# Substitutions in an antibody Fv against an IS110-family transposase

The surface covered by this antibody Fv is largely helical and mixes hydrophobic side chains with lysine and arginine. It belongs to a bacterial transposase of the IS116/IS110/IS902 family.

Target sequence: MRAALYMGALAAARWNPVIHAFYQRLCAVGKAKKVALTACMRKLLTLLNAMIKSRSPWEHNVASPS

Starting Fv: VH: QVQLQQSGPRLVRPSQTLSLTCAISGDSITKSYIEWSWIRQSPSRGLEWLGRTFYDSSWHNEYAVSVKSRITVNPDTSRNQFTLQLNSVTPEDTALYYCARSDGLGKGDAFDYWGQGTLVTVSS VL: QSALTQPASVSGSPGQSITISCTGTSSDVGRFYGVTWYQQHPDKAPKVLLYYVNLRASGVSSRFSGSKSGNTASLTISGLQAEDQADYHCSSLVNPTYVVFGGGTKLTVL

The two are predicted to dock like this:
């Protein structure tokens, strides 16, 4: 799981505009590449969670009949 | 939760220095990926970002071109606060001043927490 | 150079949908995908509604939605309500550090 997320962050830092901008800013203020990519993993998870919440903010409040 | 409390004089004379303080509670001024900004609002110019300070191994400052020659934003780690100093003010600097927070890991450049605002009048 | 243009005012009746535009130039950070929308009621600080064009901040109704096409971002409010009467601001990052705001739009609910 962690290795796959790290590789996903590596790819996203190249072609995802939001993650790329975040990565570039961290490098510009002096973060080592590995530290910046680790931060991109955290950013990617936060972004994905925000996308889920933004699309269906009320679905988790609907109980499924069992 | 995170709260930003502003203080400082509301009247400043032309050519003097405008100084405002923003005290932070519920968050640390040195927290990773958090940036601390000053923003002002006037009827003629709307909202205007002035500058920011943040800590990443050392203190960094970034300032808007329009005020770069006159502005300083200073962190104070011991008091968990940061200040705005704007030198050589004119009546055009009359505005409602806000401090604000942004979180690079969260909403990026969006300002998710704001101070209550301080209306500063520059007048003789 | 970089400025975000918003209409000065828009109006709508309860239950209608309205759209507020925010137009920049190709050099504006709308191309960095950092378009943010704020709501500001009188005597209050701005509050984030949307960030990264179309992501809703926590607690923001799904009646608020965002989109971007070229150099124009749009905020749409569906099912307009009286409490939506406020000022609305867009912002974008011009380069990695410099934030620019639009001139603001006053929404009146009739």
């Amino acid at each position: 799981m962690r290795a796959a997320l790290y590789m996903g962050a590596l790819a996203a830092a190249r072609w995802n505009p939001v993650i790329h901008a975040f990565y570039q800013r961290l490098c510009a203020v002096g973060k080592a590449k590995k530290v910046a990519l680790t931060a991109c993993m955290r950013k990617l998870l936060t972004l994905l969670n925000a996308m889920i919440k933004s699309r269906s903010p009320w679905e988790h409040n609907v109980a499924s009949p069992s | 939760q995170v709260q930003l409390q502003q203080s400082g004089p509301r009247l400043v004379r032309p050519s003097q220095t405008l100084s405002l303080t923003c005290a932070i509670s519920g968050d640390s001024i040195t927290k990773s990926y958090i940036e601390w900004s000053w923003i002002r609002q006037s009827p003629s110019r709307g909202l205007e970002w002035l500058g920011r300070t943040f800590y990443d191994s050392s203190w960094h400052n970034e300032y808007a071109v329009s005020v770069k020659s006159r502005i300083t934003v200073n962190p104070d780690t011991s008091r968990n606060q940061f200040t705005l100093q704007l030198n050589s003010v004119t009546p055009e600097d009359t505005a409602l001043y806000y401090c604000a927070r942004s979180d690079g890991l969260g909403k990026g450049d969006a300002f998710d927490y704001w101070g209550q605002g301080t209306l500063v009048t520059v007048s003789s | 150079q970089s400025a975000l243009t918003q209409p000065a005012s828009v109006s709508g009746s309860p239950g209608q949908s309205i759209t507020i535009s925010c137009t920049g130039t190709s050099s504006d950070v709308g191309r960095f995908y950092g378009v943010t929308w704020y709501q500001q009621h009188p005597d209050k600080a701005p509050k984030v509604l949307l960030y990264y064009v179309n992501l809703r901040a926590s607690g923001v109704s799904s009646r608020f939605s965002g989109s971007k096409s070229g150099n124009t971002a749009s905020l749409t409010i569906s099912g307009l309500q009286a409490e939506d009467q406020a000022d609305y601001h867009c912002s974008s990052l011009v380069n990695p550090t410099y934030v620019v705001f639009g001139g603001g739009t006053k929404l009146t609910v009739l």

Numbering is sequential along each chain. Antibody residues are marked heavy or light, and unmarked residues belong to the target. Each step modifies the parent, meaning the best design so far. Every structure and outcome described here is computed, and none comes from experiment.

## Light L55I

Light L55I, in CDR-L2, scores far below the parent. The leucine rests against M51, whereas the variant cannot be placed reliably on the target. Branching nearer the backbone may fit poorly here, though there are no new contacts to confirm this.

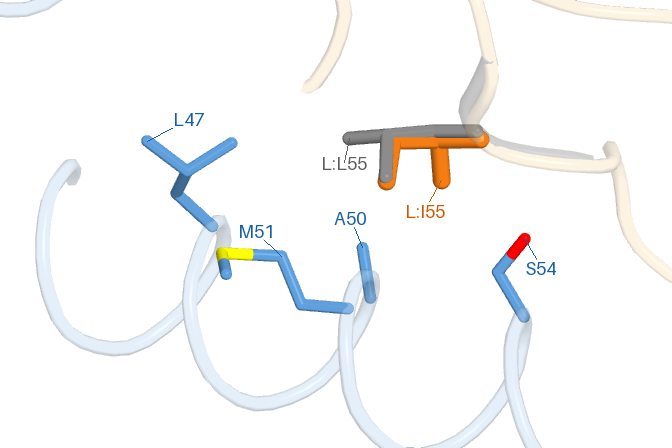
Light L55I on the parent's pose near L47, A50, M51 and S54, with the old side chain gray, the new one orange and target residues blue. These views use one predicted model apiece and draw its polar contacts as dashes; the text follows the consensus of the predictions, so the two can differ.

## Light T97Y

With light T97Y in CDR-L3, the modelled interface deteriorates. Threonine only grazes R25, while tyrosine lies against it and the pose moves. The ring may need more room than the original arrangement offers.

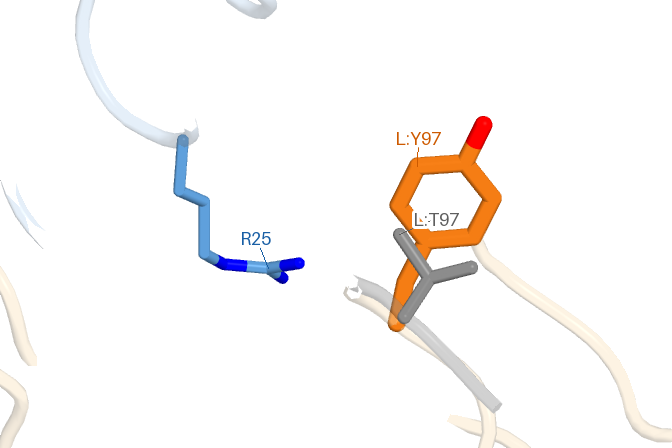
Light T97Y beside target R25.

## Light Y52M

The CDR-L2 substitution light Y52M scores below the parent. Tyrosine contacts V18, K43 and L47 and hydrogen-bonds to K43, but methionine meets A50 and K53 in an altered pose. This site appears to suit a broad ring with a polar tip.

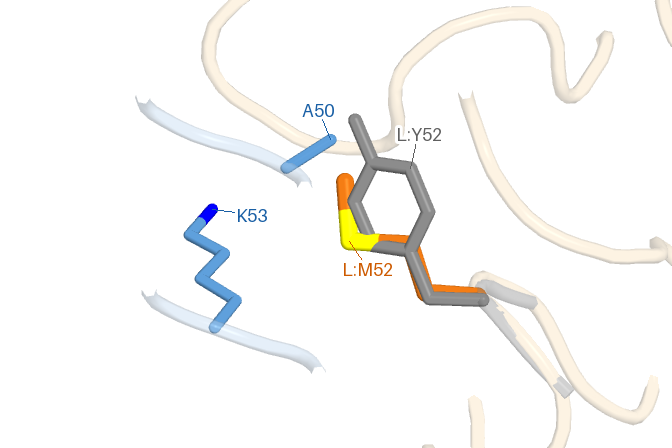
Light Y52M near target A50 and K53, with the parent laid onto the new pose.

## Heavy G104L

Heavy G104L, in CDR-H3, improves the modelled interface and is carried forward. The backbone hydrogen bond to K43 persists, and the new side chain reaches F22 and R25. Leucine probably helps by covering nonpolar surface that glycine leaves open.

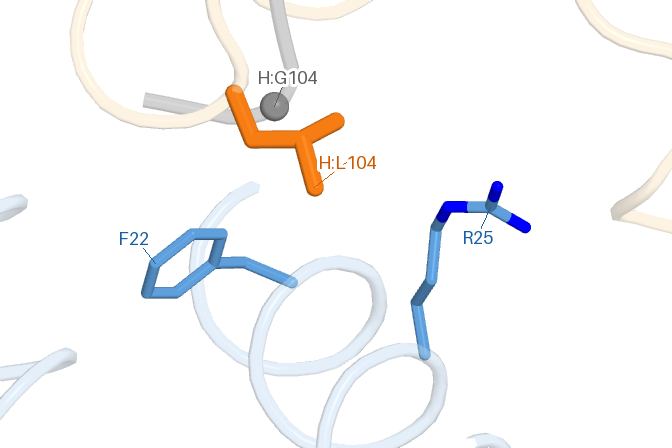
Heavy G104L with target F22 and R25.

## Heavy G106P

In the same loop, heavy G106P makes the modelled interface deteriorate sharply. Glycine's backbone hydrogen bond to K43 gives way to glancing contacts with K43, T46 and L47. The pose shifts, and light R56 loses its backbone bond to S54. Proline, being rigid and lacking an amide hydrogen, may disturb the loop's geometry.

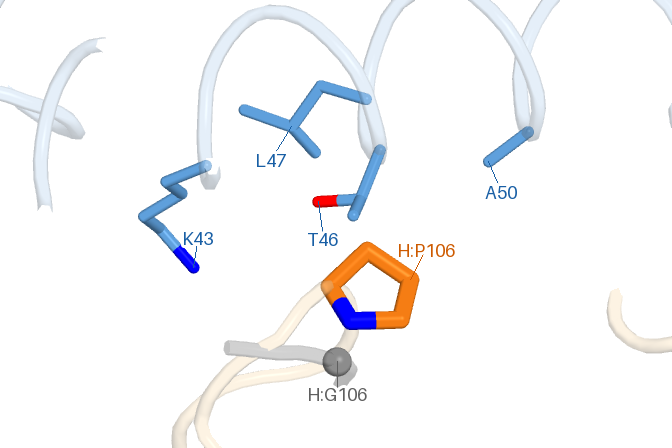
Heavy G106P among target K43, T46, L47 and A50.

## Heavy L105G/light Y33L

The pair heavy L105G/light Y33L scores far below the parent. Beforehand, the CDR-H3 leucine contacts F22, R42 and K43, and the CDR-L1 tyrosine contacts A21. Afterwards, no dependable pose emerges. Loss of the leucine's packing is a plausible cause, but the two effects cannot be separated.

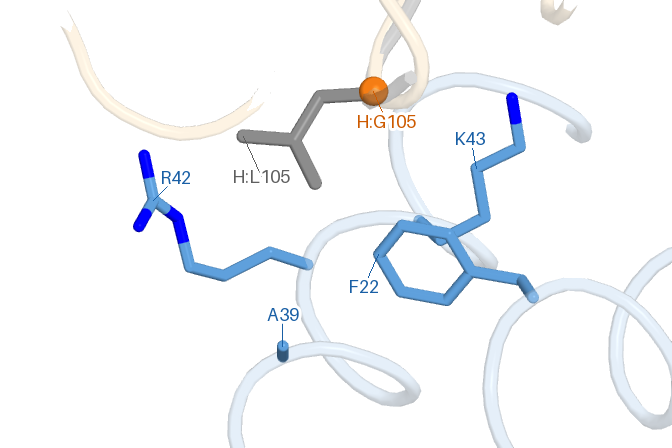
Heavy L105G on the parent's pose, with target F22, A39, R42 and K43.

## Heavy G106D/light G30D

Heavy G106D/light G30D scores above the parent and replaces it. Heavy D106 keeps the backbone bond to K43 and adds contact with T46, while light L55 gains A50. Light position 30, in CDR-L1, has no consistent contact before or after. Added negative charge may complement this basic surface, though neither aspartate can be credited alone.

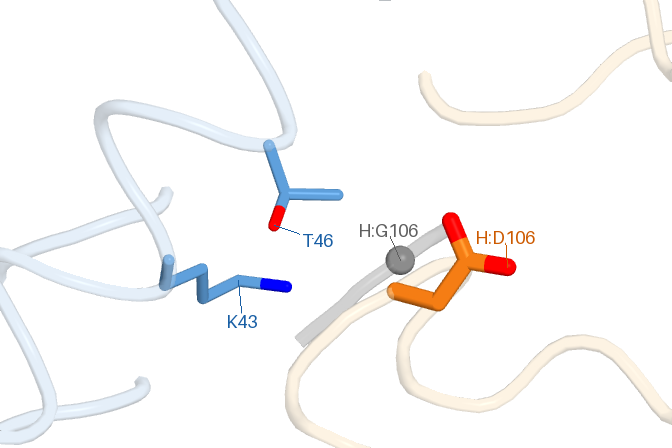
Heavy G106D beside target K43 and T46.

## Light F32M/G34L

The modelled interface improves with light F32M/G34L, and both CDR-L1 substitutions are retained. Light position 32 makes no lasting contact in either form, but light L34 now lies against V18 and A21, which glycine did not engage. This hydrophobic packing may outweigh the contacts lost between heavy D106 and T46, light L55 and A50, and light R56 and S54, although an indirect contribution from methionine remains possible.

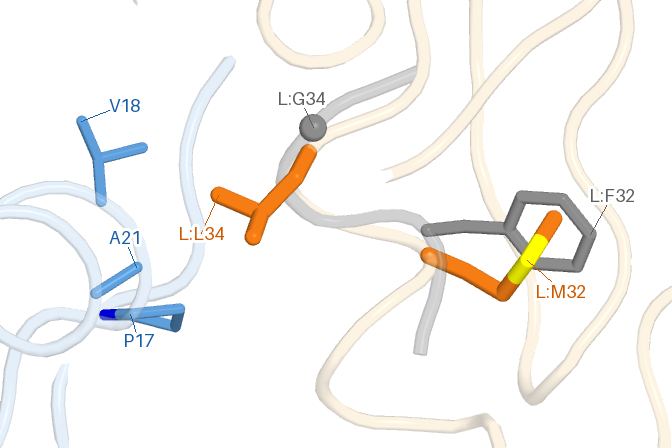
Light F32M/G34L with target P17, V18 and A21.

## Heavy Y33R/light L34H

Combining heavy Y33R/light L34H causes a large deterioration in the modelled interface. In the parent, the CDR-H1 tyrosine covers F22, L26 and A39, and the leucine covers V18 and A21. The variant has no reliable placement. Both substitutions bring more polar groups to nonpolar patches, and either could be responsible.

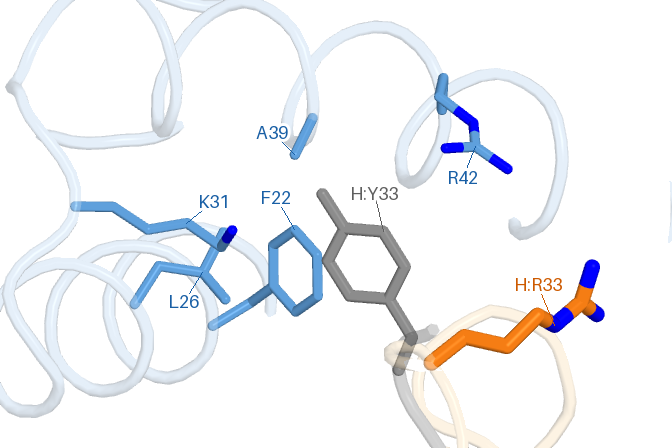
Heavy Y33R on the parent's pose, with target F22, L26, K31, A39 and R42.

## Light N54S

Light N54S scores level with the parent, which is kept. Asparagine and serine alike only brush target S54, suggesting that this CDR-L2 side chain contributes little.

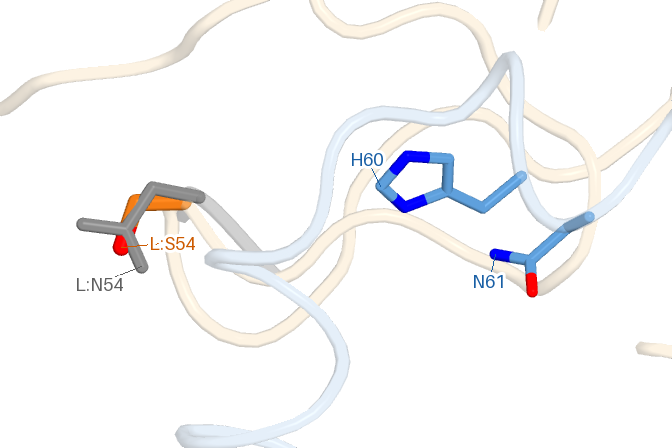
Light N54S with target H60 and N61.

## Heavy F54M

Heavy F54M, in CDR-H2, scores about the same as the parent and is not adopted. Methionine gives up the ring's contact with V29, but heavy H60 takes it over. The salt bridge from heavy E62 to R25 is likewise replaced by one from heavy D109. These exchanges may offset the losses.

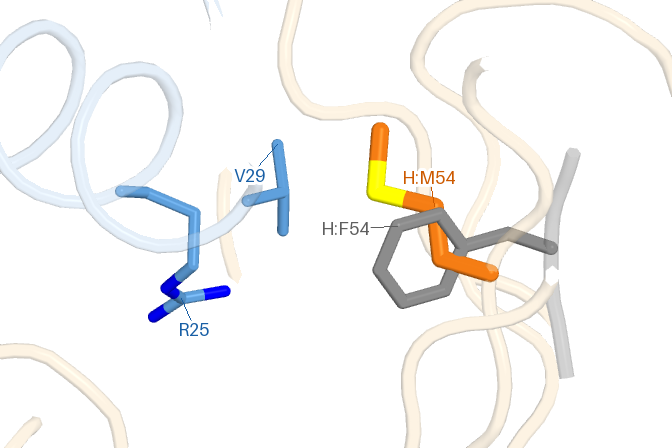
Heavy F54M near target R25 and V29.

## Heavy D106I/light Y51T

This step, heavy D106I/light Y51T, scores far below the parent. Isoleucine contacts T46 but lacks aspartate's backbone bond to K43, and the light framework position loses its faint contact with A50. Light Y52 no longer packs against K43, and light R56 loses its backbone bond to S54. A new backbone bond from heavy L105 to K43 and contact between light L55 and A50 apparently fail to compensate.

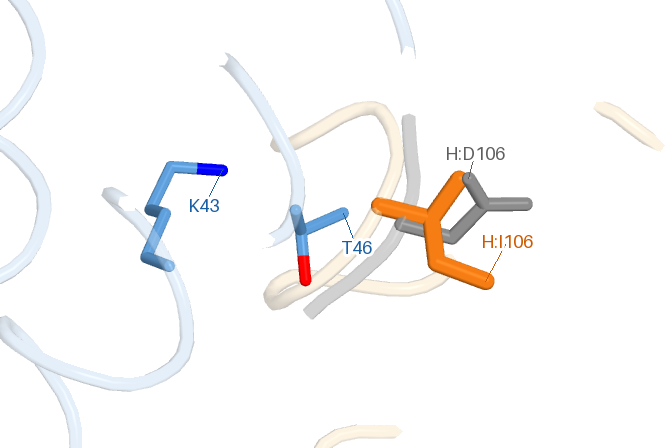
Heavy D106I beside target K43 and T46.

## Heavy F54S/light N54S

Heavy F54S/light N54S scores on a par with the parent, which stays in place. Light position 54 still just skims target S54. Heavy H60 again takes over V29, heavy D109 replaces heavy E62 at R25, and heavy D56 gains packing against K31. The ring of heavy F54 thus seems dispensable.

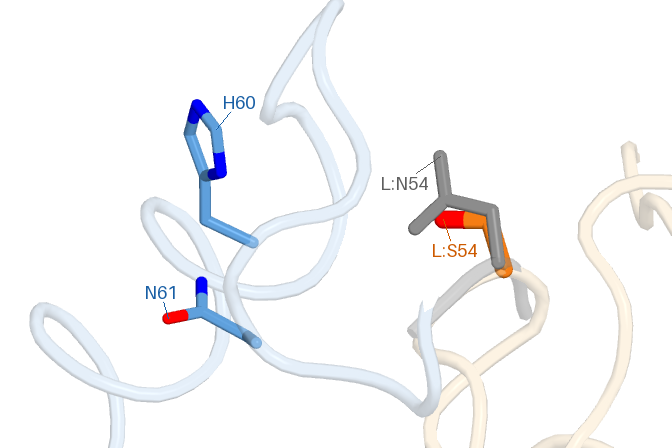
Light N54S shown with target H60 and N61.

## Light Y51N/Y52D

The modelled interface deteriorates severely with light Y51N/Y52D. The first tyrosine only grazes A50, whereas the second engages V18, K43 and L47, and without them no credible pose is found. The earlier methionine variant points to light Y52 as the likelier loss, and negative charge near K43 appears insufficient to replace it.

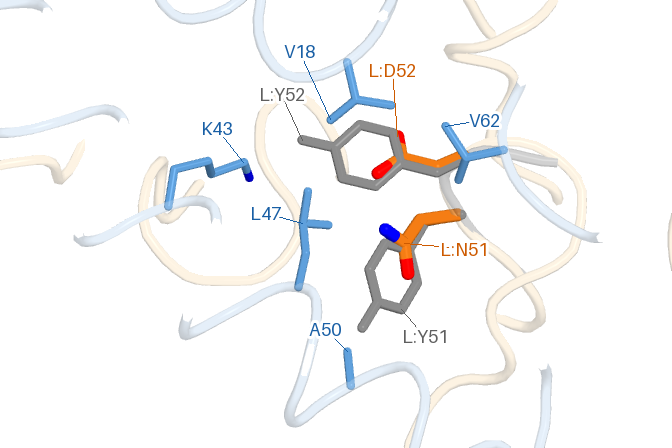
Light Y51N/Y52D on the parent's pose, with target V18, K43, L47, A50 and V62.

## Light L55F/T97V

Light L55F/T97V scores below the parent. Phenylalanine extends the M51 contact to L47 and A50, and valine meets R25 more fully than threonine. However, light R56 loses its backbone bond to S54, while heavy D109 replaces heavy E62 at R25. The larger ring may displace its neighbour, though the valine could also contribute.

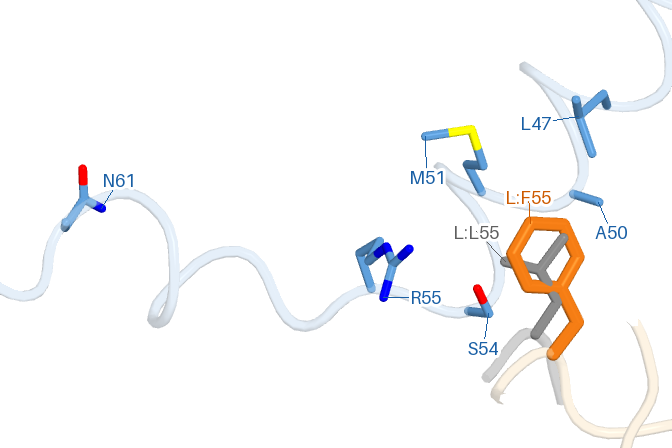
Light L55F among target L47, A50, M51, S54, R55 and N61.

## Heavy L104F/light Y33L

With heavy L104F/light Y33L, the modelled interface deteriorates. Phenylalanine keeps the F22 contact and K43 bond and adds R25, while light position 33 touches P17 in both forms. Heavy L105 gains a backbone bond to K43 and heavy D109 a salt bridge to R25, but heavy Y33 loses L26 and A39. Crowding around F22 is one possible explanation, although neither substitution is tested alone.

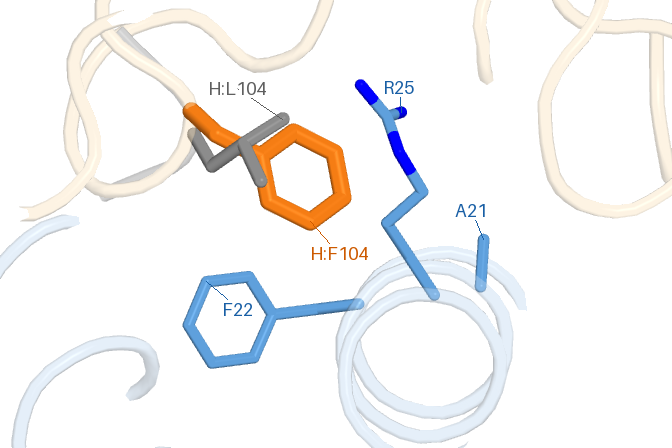
Heavy L104F with target A21, F22 and R25.

## The resulting design and the target's preferences

The best design carries heavy G104L/G106D and light G30D/F32M/G34L. It scores far above the starting Fv, and its interface is predicted with moderate confidence.

Final Fv: VH: QVQLQQSGPRLVRPSQTLSLTCAISGDSITKSYIEWSWIRQSPSRGLEWLGRTFYDSSWHNEYAVSVKSRITVNPDTSRNQFTLQLNSVTPEDTALYYCARSDLLDKGDAFDYWGQGTLVTVSS VL: QSALTQPASVSGSPGQSITISCTGTSSDVDRMYLVTWYQQHPDKAPKVLLYYVNLRASGVSSRFSGSKSGNTASLTISGLQAEDQADYHCSSLVNPTYVVFGGGTKLTVL

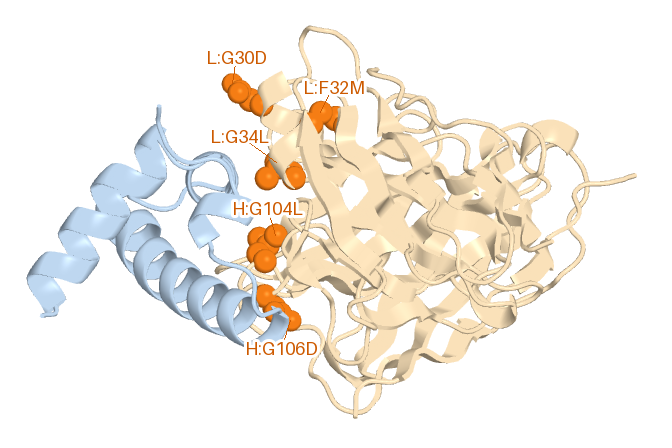
The final complex, with the target pale blue, the Fv pale orange and side chains that differ from the start as orange spheres.

The predictions favor nonpolar coverage of the helices, with leucine at heavy 104 against F22 and leucine at light 34 against V18 and A21. They support keeping tyrosine at light 52 and leucine at light 55, and, on the evidence of paired substitutions, heavy Y33 and heavy L105 around F22. The favored designs also preserve backbone hydrogen bonds from heavy 104 and 106 to K43 and from light R56 to S54, with glycine or aspartate suiting heavy 106. Acidic residues (heavy E35, heavy E62 and heavy D56) face R25 and K31, while position 54 of each antibody chain tolerates the replacements tried.

The predictions disfavor proline at heavy 106, isoleucine at light 55 and tyrosine at light 97. Less directly, they argue against isoleucine at heavy 106, polar groups on the hydrophobic patches, and larger rings whose new contacts come at the expense of established ones.